# Side-chain swaps in a minibinder for a Rhizoctonia solani BTB domain protein

A surface that mixes leucines and aromatic rings with lysines and exposed backbone poses a chemical problem: a binder must cover the greasy parts without leaving the polar groups short of partners. Here that surface belongs to a BTB domain-containing protein from Rhizoctonia solani, and the binder is a helical protein of 90 residues.

Target sequence, possibly one domain of the protein: MLSYNALISSSPPNPQVPNAPTSTNPQEVLPSYDFVGTIIKLQVNDVVFRIPEPQISKFASLKKLVEDARKADPHNLTLTITVRDTSELASDFLSTFSLFDTLVGLVDSSTESLISAARISTKYDYPKLRTLCIQELEKRTIGTMDRLRIGRTLGLTSWEDRACKELSERAEMITREEMLALGVDAYFQVASAREKQLRDERYPPKPTFNWRRDED

Starting binder: MDPELARLKYEVVNFMYDVDDLTAAEEAELAALKRRIQALIDRVAASGRPMTSAERRELRSLQAAFKAYRARVEARRKADSSSSSSSSSS

Structure prediction before any mutation:
């Protein structure tokens, strides 16, 4: 079964086998294991992934594409669905679906692979995987500017807030590169907080008790 | 890779990404099963040969263990309709 579908360029029916493999076909990415059930071809720009249907179906948006494609061509045994957003990166999909090729799962995945999988699961609607990826990312040591970037990529305001707080409280000045990455609004908030901190150190407000415990 | 071994791996991977609210004991048992399955995968791959009869018996044992594990988890989840019944606290 899979051997007939392993290479798109090698045509399954063999009444004529001219030696004419087309190396210009989209690059095909196969899972690391043999799967006997239904395989869906997922095309992301010039790359085609061969993915077991149950794995594709975990992403509700991709499941919809499969359902629509099956309705349009109900007798096609090899369905191809295409990601319409041409700005998508095949590497993000590779990182995401590679998680299904290993029992180790998220623990040994790189931070960048976890970010890719979280983004893909967010955009194509697999909330469980998004949650698991973010939980694993929370365990990683991540630099301040990377935390800002990741927070913006994944829509995690708590991550952005933590990054800005760290920049507001560190001793080192904000670099030009950090300012550009923050953008005007976040830089203004960070710079304003830093200026207030310096004023408070020079002109301390009246002493306050450490009332956090007493108030409760 | 041997098709039955690959299918066991696939089933476990799909289960770990789909399941919610495992107890601490259930998480530990799953981790132990994953280690045993991965160890078998690594030994078979390193050998470069088809699985031996002993390895096939080990595969059958792991298949049965995971099937029983999955059934226990699903029965517990079906019977457990509130978070206060979570075994992590009791």

Every structure and outcome here is computed, and none rests on a measured affinity.

In the starting model, the binder's first helix lies across the site. Its K9, V12, V13 and M16 gather around the target's loop residue L103, as do K34, I37 and Q38 from the second helix. Binder Y17 meets a hydrophobic patch, while binder D18 and D20 pair with target lysines.

## N14M/D18V

After N14M/D18V, how well is the binder predicted to bind?

Result: Probably far less well than before. In the binder's first helix, N14 rests against target K58, and D18 forms a salt bridge with that lysine and a hydrogen bond to target Y126. Methionine and valine offer neither charge nor a comparable polar group, and the variant has no reliable pose. Stranding the lysine is a plausible cause, though the two swaps cannot be separated.

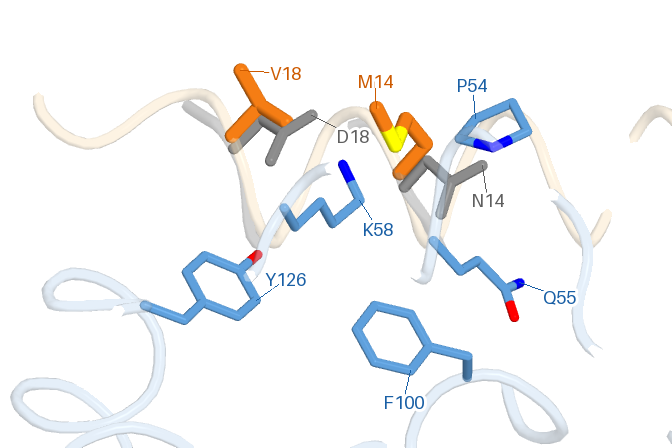
N14M/D18V near target K58 and Y126, with old side chains gray, new ones orange and target residues blue. Throughout, dashed lines are the polar contacts of just the one model drawn; the text counts only contacts that most of the models share.

## Y10K/Y17N

For predicted binding, is Y10K/Y17N an upgrade or a downgrade?

Result: A large downgrade. Binder Y10 lies against target P52 and Q55. Binder Y17 contacts target L99, F100, L106 and L129 and hydrogen-bonds to the L99 backbone. Replacing both rings with polar side chains probably sacrifices much of the buried surface, and the model cannot place the variant with confidence.

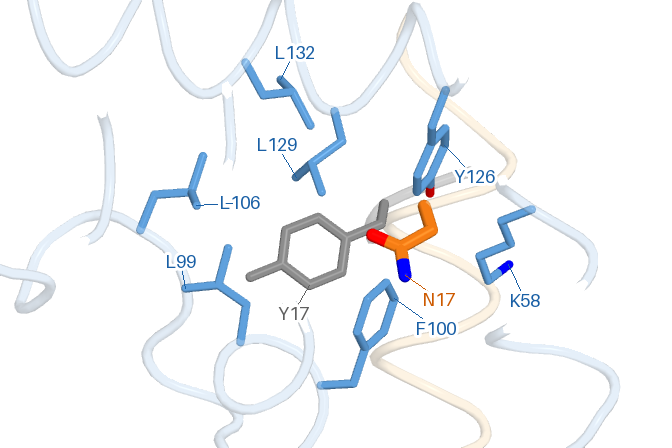
Y17N among target L99, F100, L106 and L129.

## Y17F/D18F

Is the modelled interaction likely to be reinforced by Y17F/D18F?

Result: No, it is likely to be badly undermined. Phenylalanine keeps a ring at binder position 17 but lacks the hydroxyl that reaches the target's L99 backbone. At position 18 it removes the acid serving target K58 and Y126. No dependable pose emerges, and either loss could be responsible.

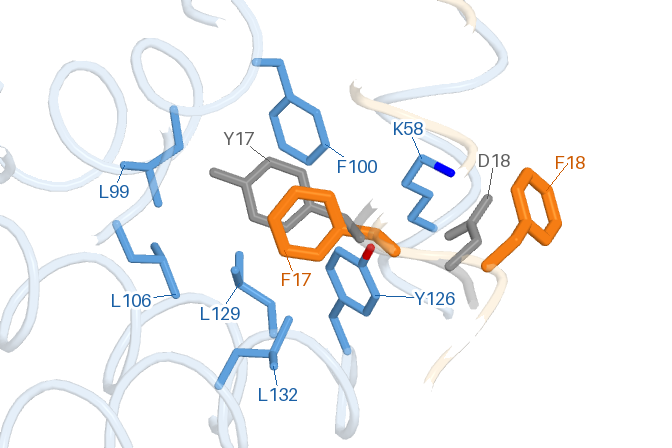
Y17F/D18F beside target K58, L99, F100 and Y126.

## K9S

Does K9S leave predicted binding better or worse than in the best design so far?

Result: Much worse. Binder K9, in the first helix, lies along target D101 and L103 and hydrogen-bonds to the D101 backbone. With serine there, the pose becomes uncertain. Serine can form hydrogen bonds too, so the missing ingredient is probably lysine's reach, its charge or both.

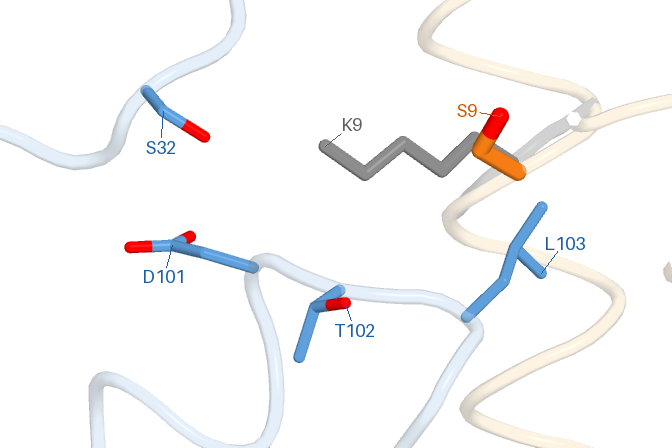
K9S next to target D101, T102 and L103.

## M16Q/Y17F

In the model, does M16Q/Y17F undermine what the best design so far does well?

Result: Yes, it undermines it. Glutamine puts a polar amide where binder M16 touches target L103, and phenylalanine again removes the hydroxyl of binder Y17. Both plausibly cost something, but the variant lacks a trustworthy pose that might show which matters more.

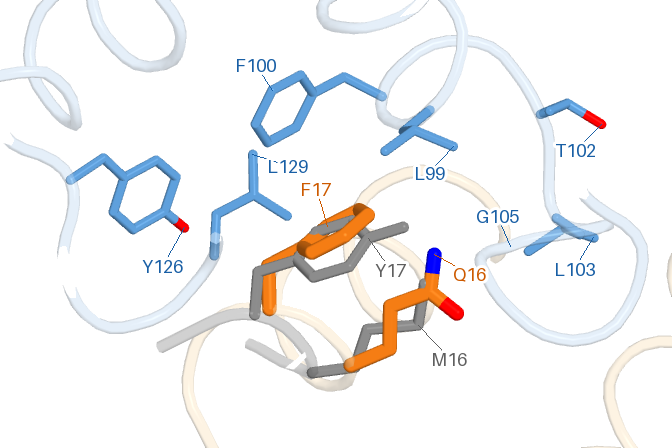
M16Q/Y17F near target L99, F100 and L103.

## M16L

After M16L, how well is the binder expected to bind?

Result: Probably far less well than before. Leucine is hydrophobic like methionine, yet this swap alone leaves the binder without a convincing placement. Greasiness is evidently not enough beside target L103. Methionine's flexible, unbranched chain may fit the loop in a way that leucine cannot.

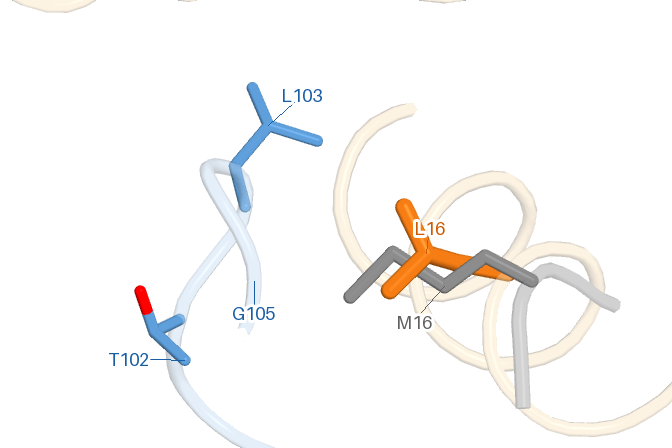
M16L beside target T102, L103 and G105.

## D18L

Is D18L a predicted upgrade or downgrade?

Result: A steep downgrade. Leucine can make neither binder D18's salt bridge to target K58 nor its hydrogen bond to target Y126, and no reliable pose remains. This swap isolates position 18, and it suggests that losing the aspartate could have been enough to set back both earlier variants that replace it.

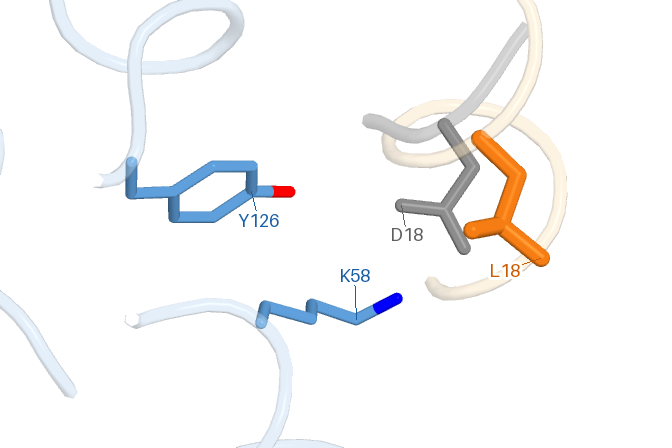
D18L facing target K58 and Y126.

## R7Q/N14S

Is the modelled interaction likely to be reinforced by R7Q/N14S?

Result: Yes, likely reinforced. Early in the binder's first helix, R7 only grazes target F35, whereas Q7 settles against F35 and V36. Binder S14 hydrogen-bonds to target K58, which N14 merely touches. A neutral chain may suit the hydrophobic pair better, and a small hydroxyl may suit the lysine, but neither swap is tested alone. Although binder V19 loses its backbone hydrogen bond to target K128, this becomes the best design so far.

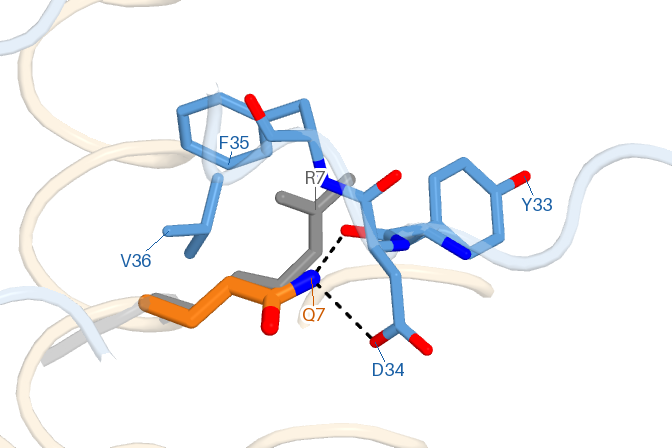
R7Q near target F35 and V36.

## Q7S/K9D

Does Q7S/K9D leave predicted binding better or worse than in the best design so far?

Result: Far worse. Serine shortens the binder side chain that reaches target F35 and V36. Aspartate replaces binder K9 with a short acid near target D101, where like charges may repel. The pose is unresolved, which fits K9S, although Q7S may contribute.

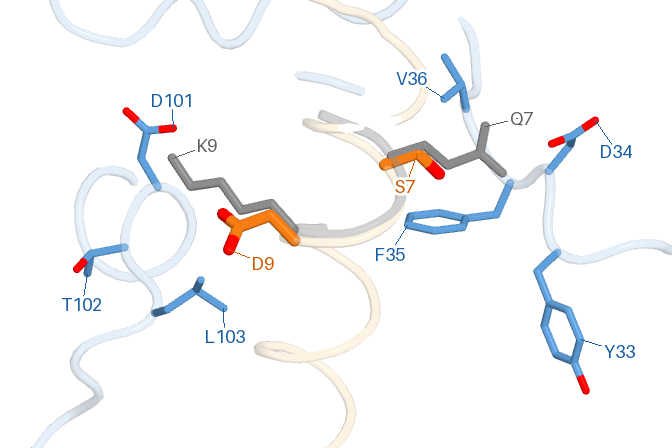
Q7S/K9D with target F35, V36, D101 and L103.

## Q7Y/Y17N

In the model, does Q7Y/Y17N undermine what the best design so far does well?

Result: Yes, severely. The binder gains a ring near target F35 and V36 but loses the one lying against target L99, F100, L106 and L132. Asparagine is probably too small and polar for that patch. With no dependable pose, the effect of Y7 itself stays unknown.

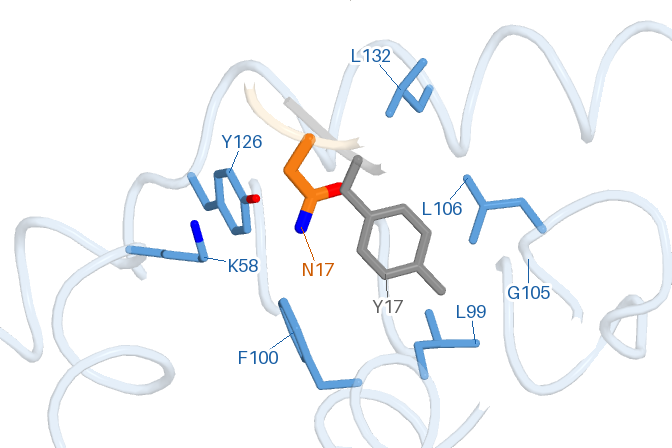
Y17N amid target L99, F100, L106 and L132.

## Y10F/V13S

After Y10F/V13S, how well is the binder predicted to bind?

Result: Probably less well than before. Binder Y10 now touches target F35, P52, P54 and Q55 and hydrogen-bonds to the Q55 backbone, but F10 keeps only the packing on P52 and Q55. Binder S13 still touches target F100 and gains a hydrogen bond to its backbone, while giving up valine's contact with L103. The binder shifts, and its D20 loses the salt bridge to target K128. The new bond apparently cannot repay these losses.

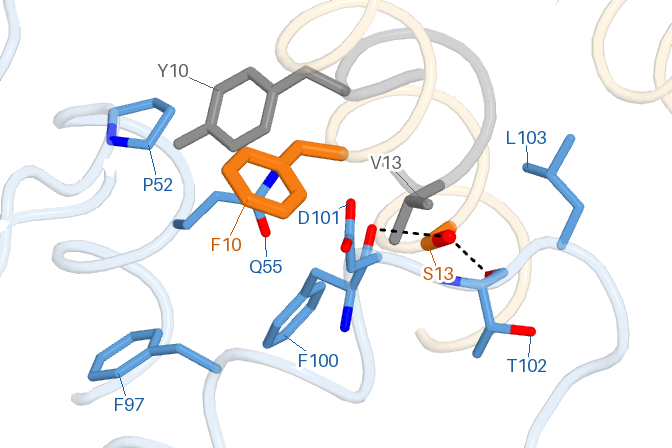
Y10F/V13S near target P52, Q55, F100 and L103.

## Y10A/E11Y

For predicted binding, is Y10A/E11Y an upgrade or a downgrade?

Result: A downgrade. Alanine at binder position 10 keeps none of tyrosine's contacts, probably for lack of reach. Binder E11 touches target F35, but Y11 finds no lasting partner. The pose moves, costing binder K9 its packing against target D101 and binder D20 its salt bridge to target K128.

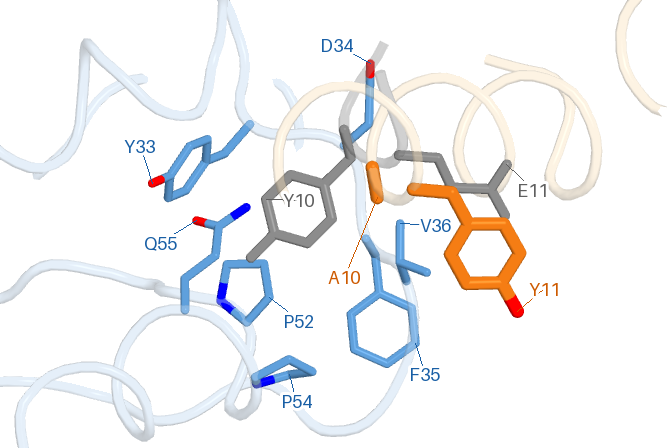
Y10A/E11Y near target F35, P52, P54 and Q55.

## V19A

Is the modelled interaction likely to be reinforced by V19A?

Result: Yes, likely reinforced. V19, in the loop after the binder's first helix, only brushes target K128, and alanine makes no consistent contact. The contacts do not explain the gain, though a smaller side chain might let the loop settle more easily. V19A joins R7Q/N14S in the best design so far.

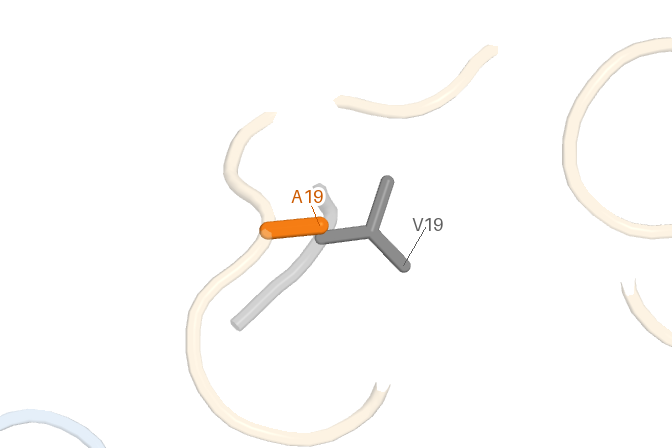
V19A, with no target residue close enough to be drawn.

## M16Q/A32D

Does M16Q/A32D leave predicted binding better or worse than in the best design so far?

Result: Worse. Binder M16 lies against target L103 and G105. Q16 trades that packing for a hydrogen bond to the target's T102 backbone, and the pose shifts. Position 32, in the binder's second helix, has no persistent target contact with either side chain. The lost methionine is the likelier cause, in keeping with M16L, but an indirect effect of A32D remains possible.

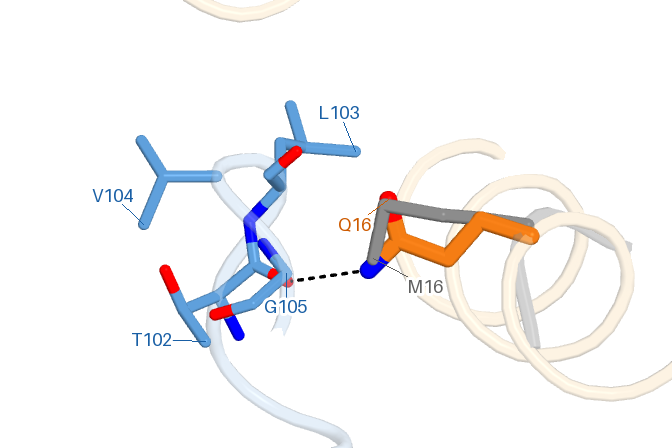
M16Q beside target T102, L103 and G105.

## Y10M/D21P

In the model, does Y10M/D21P undermine what the best design so far does well?

Result: No, it builds on it. Binder Y10 touches target F35, P54 and Q55 at this stage, while M10 lies against P52 and P54, a natural match for a flexible nonpolar chain. Binder position 21 stays clear of the target, though proline may stiffen its loop. Either swap could supply the gain, which comes despite binder V13 losing contact with target L103. Both are carried forward.

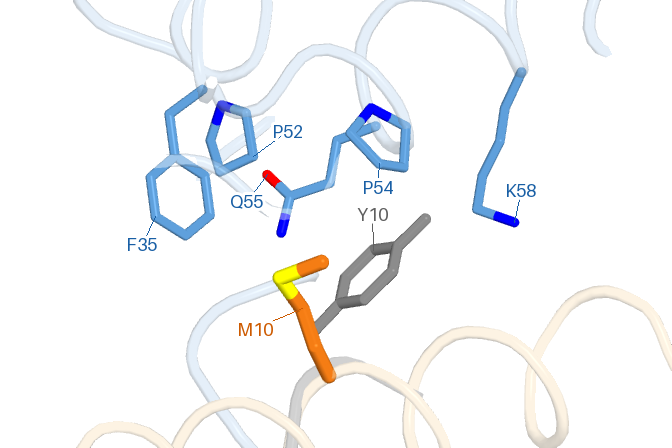
Y10M near target F35, P52, P54 and Q55.

## Y17F/I37K

After Y17F/I37K, how well is the binder expected to bind?

Result: Probably far less well than before. Binder position 17 again loses its hydroxyl, and lysine brings a charge to where the second helix's I37 packs against target L103. The model finds no secure pose. Every variant that replaces Y17 fares worse, but each carries a second swap, so the tyrosine's importance remains an inference.

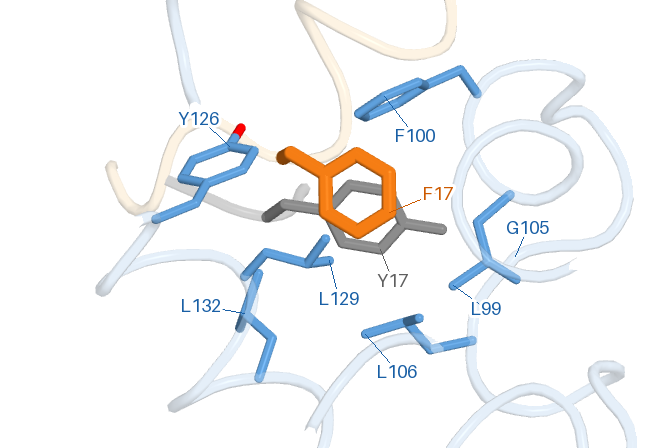
Y17F among target L99, F100, L106, L129 and L132.

## R49Q/A68S

Is R49Q/A68S a predicted upgrade or downgrade?

Result: Neither; a sideways move. Position 49 sits in a binder loop and position 68 in the third helix. Neither holds a contact with the target before or after, which probably explains why little changes. The swaps are not kept.

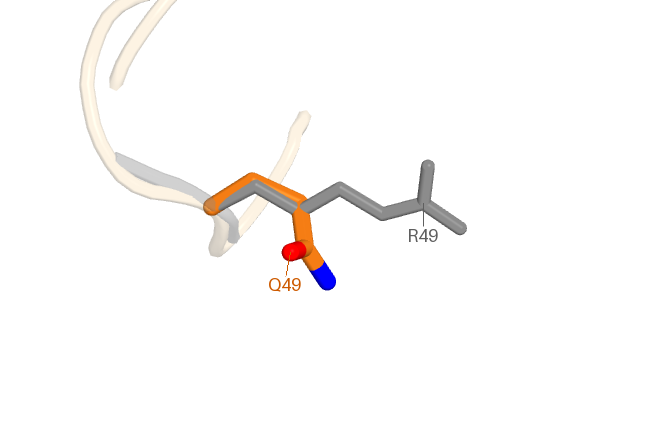
R49Q, with no target residue near enough to appear.

## The final design

The best design overall carries R7Q/Y10M/N14S/V19A/D21P. It has a confidently modelled interface and is predicted to bind far better than the starting binder.

Final sequence: MDPELAQLKMEVVSFMYDADPLTAAEEAELAALKRRIQALIDRVAASGRPMTSAERRELRSLQAAFKAYRARVEARRKADSSSSSSSSSS

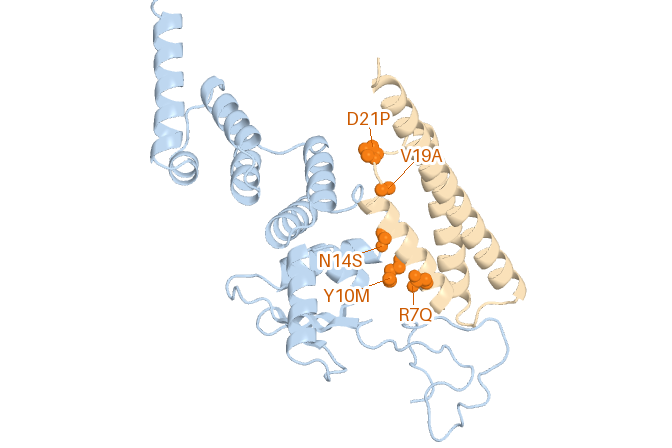
The final complex, with the target pale blue, the binder pale orange and side chains that differ from the start as orange spheres.

## What this target wants

The predictions favor a close fit around the target's L103 loop. Binder K9 supplies a long, positive side chain that bonds to the D101 backbone, and M16 supplies flexible hydrophobic packing against L103 and G105. Binder V12, K34 and I37 complete the cover of L103, with K34 also bonding to its backbone.

The target's patch of L99, F100, L106, L129 and L132 appears to want a large ring with a hydrogen-bond donor, which binder Y17 provides, with V13 alongside on F100. Target K58 and Y126 favor the acid at binder position 18, and the small, polar S14 adds a bond to K58. Binder D20 pairs with target K128.

There is more latitude at the edges, where the favored design has methionine at binder position 10 against the target's prolines, glutamine at 7, and alanine and proline in the loop at 19 and 21. The clearest things to avoid are shortening K9, putting leucine in place of M16 and making position 18 hydrophobic. Paired swaps also caution against replacing Y17, trimming position 10 to alanine, or putting polar side chains at 13, 16 or 37.